The target is an antitoxin from an unclassified member of the Bacteroidota, and the chain used here may be a single domain of it. Its binding site spreads across helices and loops, including the tail of the chain.

Target sequence: MRSINLTQASKAIEKIIYETSVYHEPIQIKGKNGINGILISEDDWRAISETLYLLSIPGMRESINKGLNTPIDKTSNKLNW

The starting design is a minibinder of 67 residues: GPPRRRARIVRRRDPKNPGQYPQAIEIPRDDGDDEPRYVELLPAPPAPPAAAGDEAEPTVDLDLLLQ

Predicted structure:
């Protein structure tokens, strides 16, 4: 994970927002006294939150893994809906 | 490293069962086939009630899912 100091972040805030959004890589921002922050794009934050929500549902992780591990020639690439 | 893999969740109103919103993970193929594969979410998780109507379809982090 790339790291930049607070002054550098302030000078380039628009650029680093763009980079996190395009490359899907969070950036650490080093603050004073060892208090650091993480800049993550809104879309990546939402994707992590949605993923954690699905994984919190009993049986959901196992169901998804079963679907992902099914050979593609035996999966439905059609939704019935 | 390589970029984290993202996948879209597709949701549709079921015309046979109004009020039901089946969902699936749409996984793009990278082996030269343009058709995506789908992994249906069973049972369908509750849809957000206000789905607000103007939000983009949610995505998931495949690398996190596969851990």
């Amino acid at each position: 994970m790339r790291s930049i100091n607070l002054t550098q972040a302030s000078k380039a805030i628009e650029k680093i927002i763009y980079e996190t959004s395009v490359y899907h890589e969070p950036i650490q921002i080093k603050g004073k006294n060892g208090i650091n922050g993480i800049l993550i794009s809104e879309d990546d934050w939402r994707a992590i939150s949605e993923t954690l929500y699905l994984l919190s549902i009993p049986g959901m992780r196992e169901s998804i893994n079963k679907g992902l591990n099914t050979p593609i020639d035996k999966t439905s690439n059609k939704l019935n809906w | 490293g390589p970029p984290r893999r993202r996948a879209r969740i597709v949701r549709r109103r079921d015309p046979k069962n109004p009020g039901q919103y089946p969902q699936a993970i749409e996984i793009p193929r990278d082996d030269g086939d343009d058709e995506p594969r789908y992994v249906e979410l069973l049972p369908a998780p509750p849809a957000p009630p206000a789905a607000a109507g103007d939000e983009a379809e949610p995505t998931v982090d495949l690398d996190l899912l596969l851990q």

The target's helices offer nonpolar L54, M60, I64 and L68, along with acidic D44 and E50, while its tail ends in a stretch bearing L79 and W81. All structures and binding outcomes here are computed, and none has been measured. Every swap is made in the binder, on the running best.

The first design swaps I to R at position 9, V to N at position 39 and D to N at position 61, and comes out far behind in the prediction. Binder I9, in strand 1, lay against target E50, and V39, in strand 3, against target I64, G67 and L68. Polar replacements may suit those contacts poorly, but the model cannot place this variant reliably.

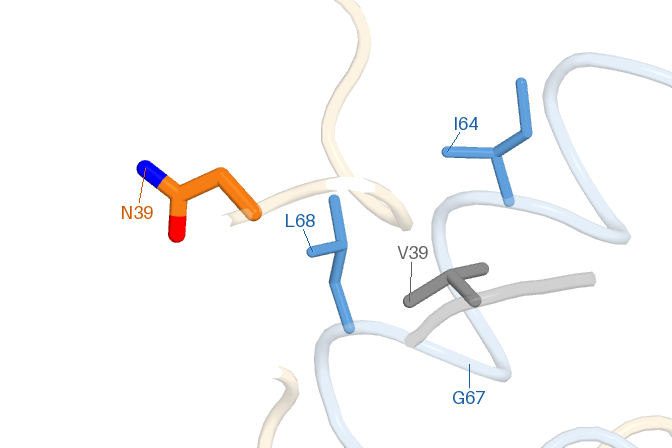
V to N at binder position 39, overlaid on the earlier pose, with the old side chain gray, the new one orange and target I64, G67 and L68 blue. Each close-up shows one of several predicted models, with close polar atoms joined by dashes; a bond that most other predictions lack is treated as absent in the text.

With R to H at position 37, L to N at position 64 and L to M at position 66, predicted affinity falls. Binder R37, in strand 3, hydrogen-bonded to the target backbone, and the leucines of the binder's helix covered target T51, L52 and L68. Asparagine may weaken that cover, though the new contacts are uncertain.

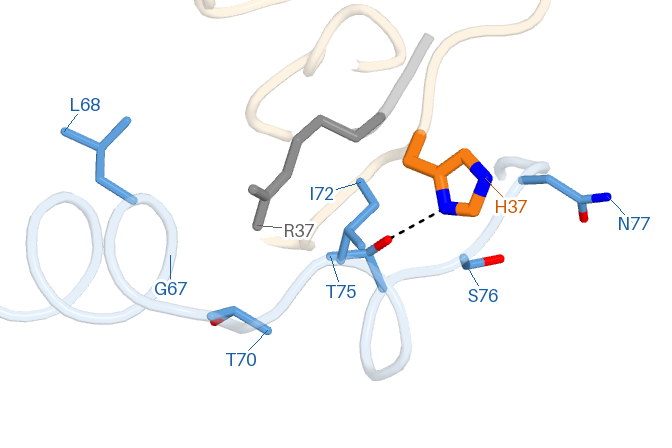
R to H at binder position 37, with target G67, T70 and I72.

Swapping V to R at position 10 and R to N at position 37 is predicted to be highly advantageous. Binder R10, in strand 1, rests on target L79, which valine only grazed. Position 37 gives up bonds to the backbone of target G67 and T70, hydrogen-bonds to T75 and lies along S76 and N77. Its neighbor Y38 now pairs backbone to backbone with target S76, suggesting a closer fit between strand 3 and the tail. Both swaps carry forward.

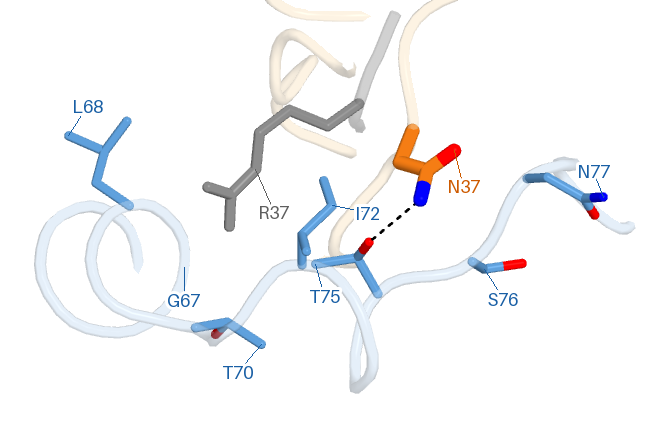
R to N at binder position 37, with target I72, T75, S76 and N77.

Next come R to D at position 4, Q to Y at position 23 and Y to E at position 38, leaving a design far less likely to bind, by the model. Binder R4 and Q23 hardly met the target, whereas Y38 lay across target N77, K78 and L79. The lost ring is a plausible cause, without a dependable structure to confirm it.

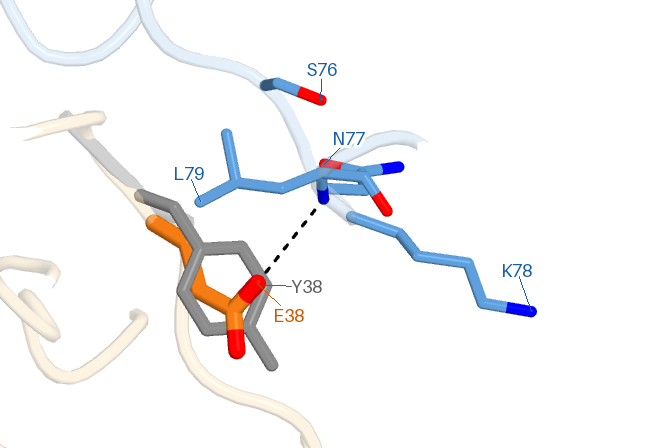
Y to E at binder position 38, with target S76, N77, K78 and L79.

A design with P to A at position 48, V to A at position 60, L to I at position 64 and L to F at position 65 falls far behind in the prediction. The binder's loop proline touched target Y53, and the other residues gathered around target T51. Although no clear pose emerges, the swaps are all nonpolar, so size and shape probably matter here.

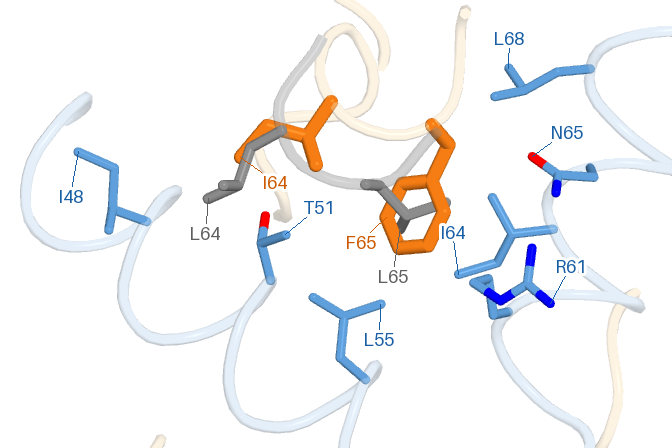
L to I at binder position 64 and L to F at 65, with target T51, R61 and I64.

R to T at position 4 with L to M at position 42 is predicted to be tolerated, with essentially no change. Both sit in loops. Threonine finds no lasting contact, and methionine reproduces leucine's contacts with target G59, M60 and S63. The running best stays as it is.

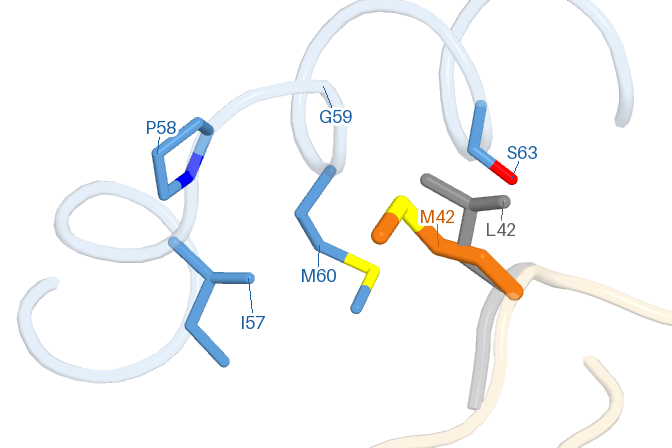
L to M at binder position 42, with target G59, M60 and S63.

When R to T at position 4 joins A to L at position 50, V to I at position 60 and D to N at position 61, predicted affinity rises. Binder T4 hydrogen-bonds to the backbone of target H24, while L50 has no stable partner. In strand 4, the larger I60 trades target T51 for E50 and I64, and binder N61 retains the backbone bond to target T51. Isoleucine's reach may help, but its share cannot be separated. All four swaps are kept.

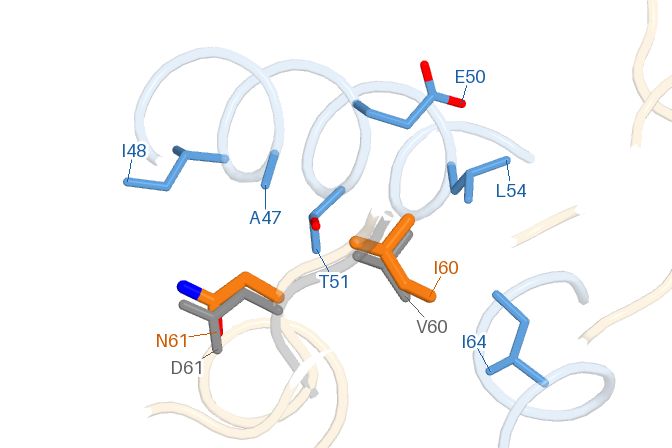
V to I at binder position 60 and D to N at 61, with target E50, T51 and I64.

Changing R to V at position 10, N to R at position 37 and L to R at position 42 is predicted to be severely damaging. Binder V10 only brushes target L79, R37 turns toward target L68 and T70, and the pairing with target S76 disappears. Binder R42 also loses most of leucine's contact around target M60, perhaps because that surface prefers an uncharged partner.

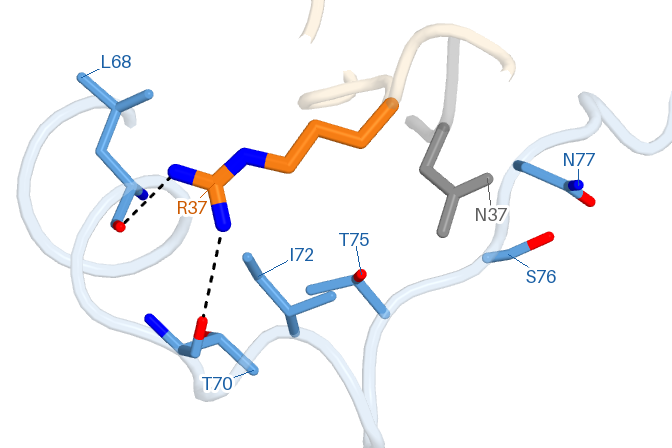
N to R at binder position 37, with target L68, T70, T75 and S76.

After I to V at position 25 and Y to T at position 38, predicted affinity drops sharply. The shorter valine in strand 2 no longer reaches target G67 and L68. Threonine preserves the pairing with target S76 but lets go of N77 and K78, suggesting that backbone pairing needs side-chain packing around it.

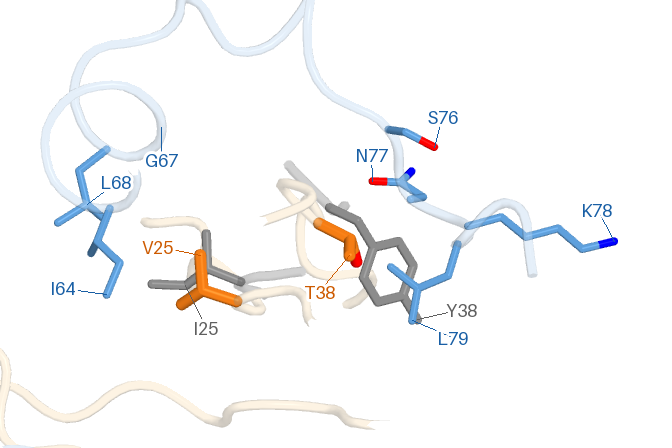
I to V at binder position 25 and Y to T at 38, with target L68, N77 and K78.

The design with Y to L at position 38 and P to A at position 58 comes out behind in the prediction. Alanine, in a loop, still meets target E50. Leucine, like threonine, holds target S76 and L79 but misses N77 and K78, so tyrosine's broad ring appears useful.

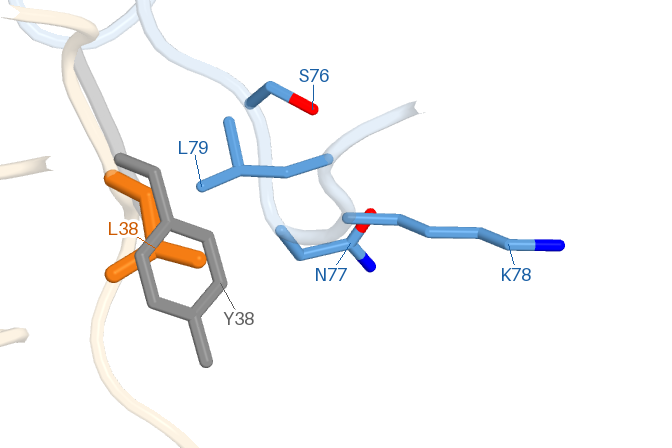
Y to L at binder position 38, with target S76, N77, K78 and L79.

T to R at position 4 and L to G at position 41 make binding much less likely, by the model. Arginine loses the bond to the backbone of target H24. Glycine removes the side chain that met target I64 and may loosen the binder's loop, where neighboring L42 leaves target G59 and M60.

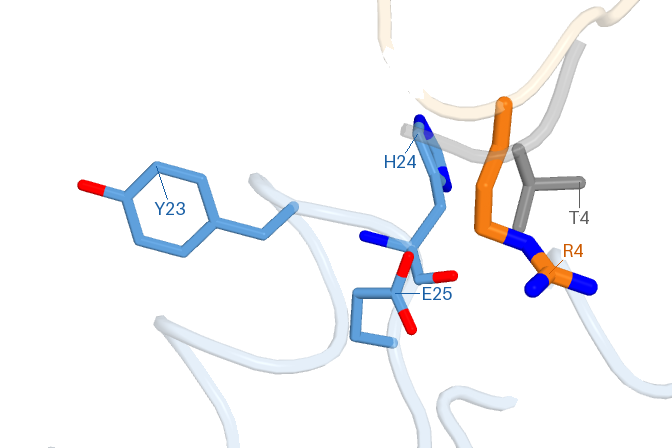
T to R at binder position 4, with target Y23, H24 and E25.

In strand 1, R to Y at position 6, R to F at position 11 and R to I at position 12 are together predicted to be very damaging. The arginines supplied, respectively, a hydrogen bond to target H24, a salt bridge to E50 and a bond to the W81 backbone. Removing these polar links may explain the result, though the new arrangement is unresolved.

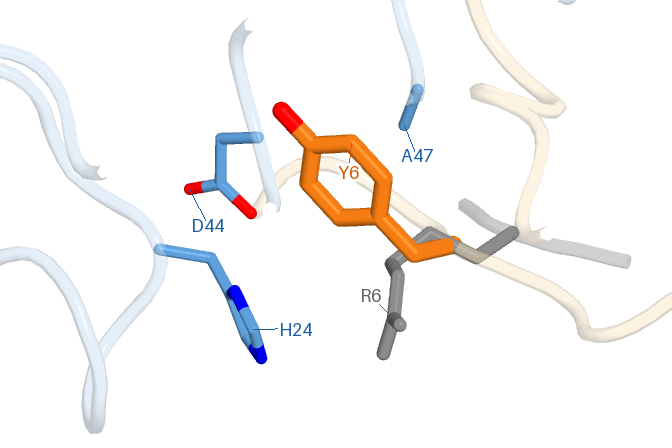
R to Y at binder position 6, with target H24, D44 and A47.

Another design combines R to P at position 10, R to K at position 12, N to R at position 37 and N to D at position 61, and predicted affinity falls steeply. Proline still touches target L79, aspartate keeps the backbone bond to T51, and arginine bonds to the T75 backbone. Lysine stays against target W81 without its hydrogen bond. These modest changes do not readily explain the fall, although proline often disrupts strands.

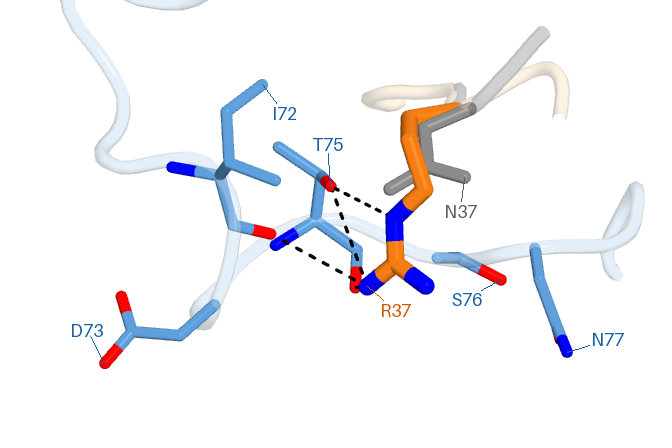
N to R at binder position 37, with target I72, T75 and N77.

V to I at position 39 and L to Q at position 41 put the design far behind in the prediction. Isoleucine keeps target G67 but loses T70 and T75. Glutamine adds hydrogen bonds to target S63 and the I64 backbone, yet these may not repay the cost of burying an amide beside target M60 and I64.

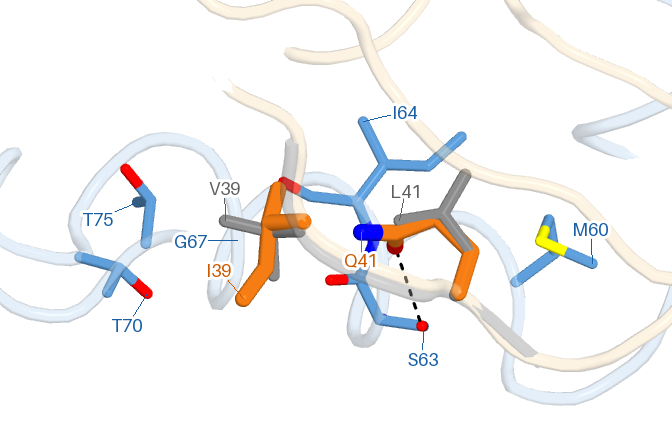
V to I at binder position 39 and L to Q at 41, with target M60, S63, I64 and G67.

With T to R at position 4, R to S at position 6 and L to Q at position 41, the model again finds binding far less likely. The swaps alter binder residues that held target H24 and I64. Either region could be responsible, and there is no trustworthy pose to distinguish them.

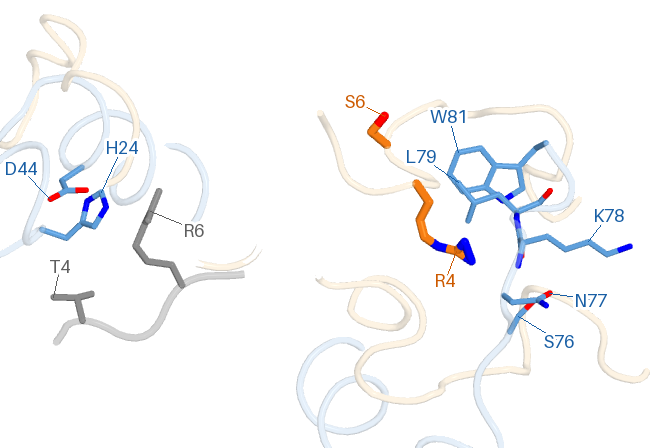
T to R at binder position 4 and R to S at 6, overlaid on the earlier pose, with target H24 and D44.

Swapping N to R at position 37, P to D at position 58 and L to W at position 66 lowers predicted affinity. Arginine largely maintains the tail contacts, but aspartate brings a negative charge near target E50, where repulsion is likely. Tryptophan gives up leucine's contact with target N65 and only skims R61.

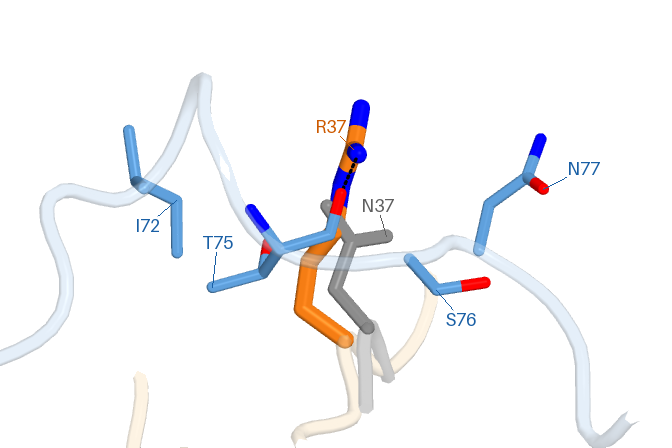
N to R at binder position 37, with target I72, T75, S76 and N77.

R to E at position 6 with R to W at position 11 is predicted to be strongly damaging. Glutamate loses target H24 and sits near the similarly charged D44. Tryptophan gains packing against target Y53 and L54, but replaces the E50 salt bridge with a hydrogen bond. This acidic face seems to favor positive partners.

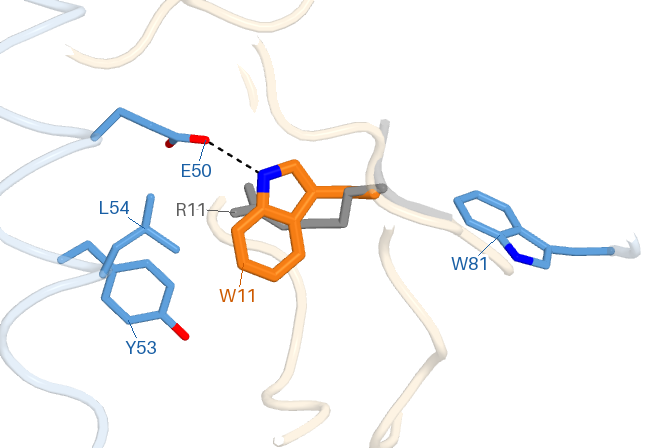
R to W at binder position 11, with target E50, Y53 and L54.

A design carrying P to L at position 22, I to K at position 27 and L to M at position 42 comes out ahead in the prediction. In strand 2, binder L22 rests on target W81 as proline did. Where isoleucine lay against target L68, lysine hydrogen-bonds to the backbone of G67, L68 and T70 and touches T75. Methionine again mimics leucine. Lysine is a plausible source of the gain, since exposed carbonyls at a helix's end suit a positive amine. All three swaps enter the running best.

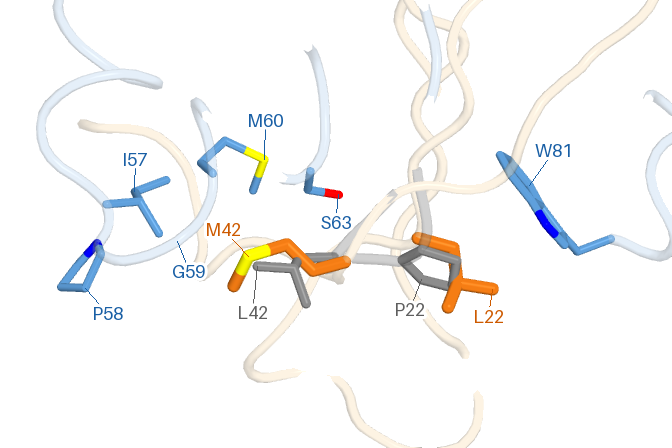
P to L at binder position 22 and L to M at 42, with target M60, S63 and W81.

With R to Y at position 6, N to S at position 37, Y to W at position 38 and T to Y at position 59, predicted affinity falls. Binder Y6 gains a hydrogen bond to target D44. Serine still bonds to target T75 but loses I72, S76 and N77, tryptophan misses target K78, and binder Y59 scarcely reaches target A47, where threonine packed. Thinner coverage of the tail may contribute.

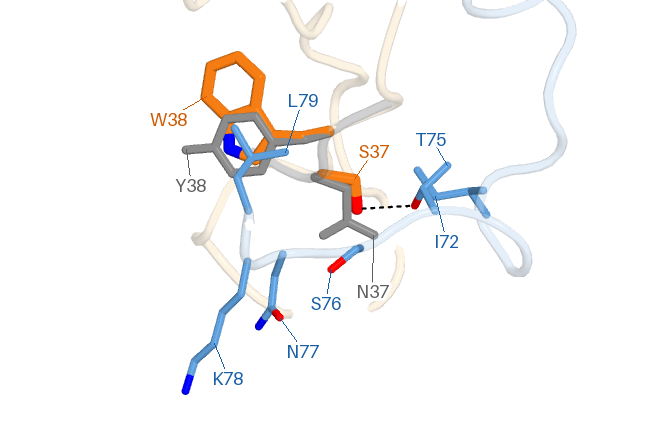
N to S at binder position 37 and Y to W at 38, with target T75, N77, K78 and L79.

The best design overall carries T4, R10, L22, K27, N37, M42, L50, I60 and N61. It comes out far ahead of the start in the prediction, with a confidently modelled interface.

Final sequence: GPPTRRARIRRRRDPKNPGQYLQAIEKPRDDGDDEPNYVELMPAPPAPPLAAGDEAEPTINLDLLLQ

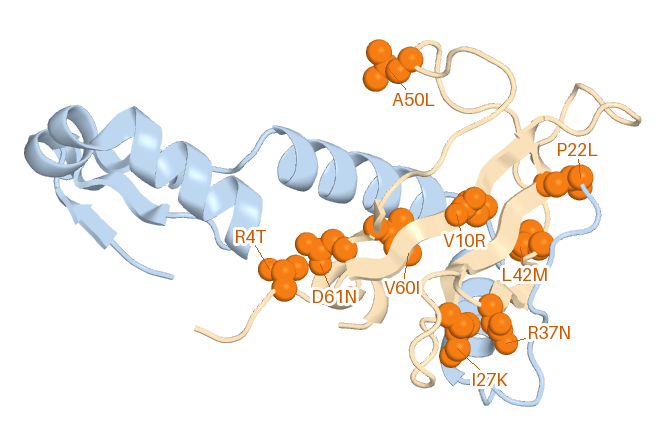
The final complex, with the target pale blue, the binder pale orange and side chains changed from the start as orange spheres.

Because no swap was tested alone, the preferences at each position are inferences. The predictions favor a binder that follows the target's tail closely, with asparagine at binder position 37 bonding to target T75 and tyrosine at 38 pairing with target S76 while covering N77 to L79. Binder R10, R12 and L22 add packing around target L79 and W81.

Against the target's helices, they favor well-fitted nonpolar side chains at binder positions 25, 39, 41, 60, 64 and 65, with leucine or methionine at 42. They also favor lysine at 27 for the target backbone, arginine at 11 for target E50, and threonine at 4 and arginine at 6 for target H24. They argue against acidic residues near target D44 or E50, returning to arginine at binder position 37, trimming the side chains at 25, 38 or 41, and exchanging nonpolar packing for polar groups at 39, 41 or 64.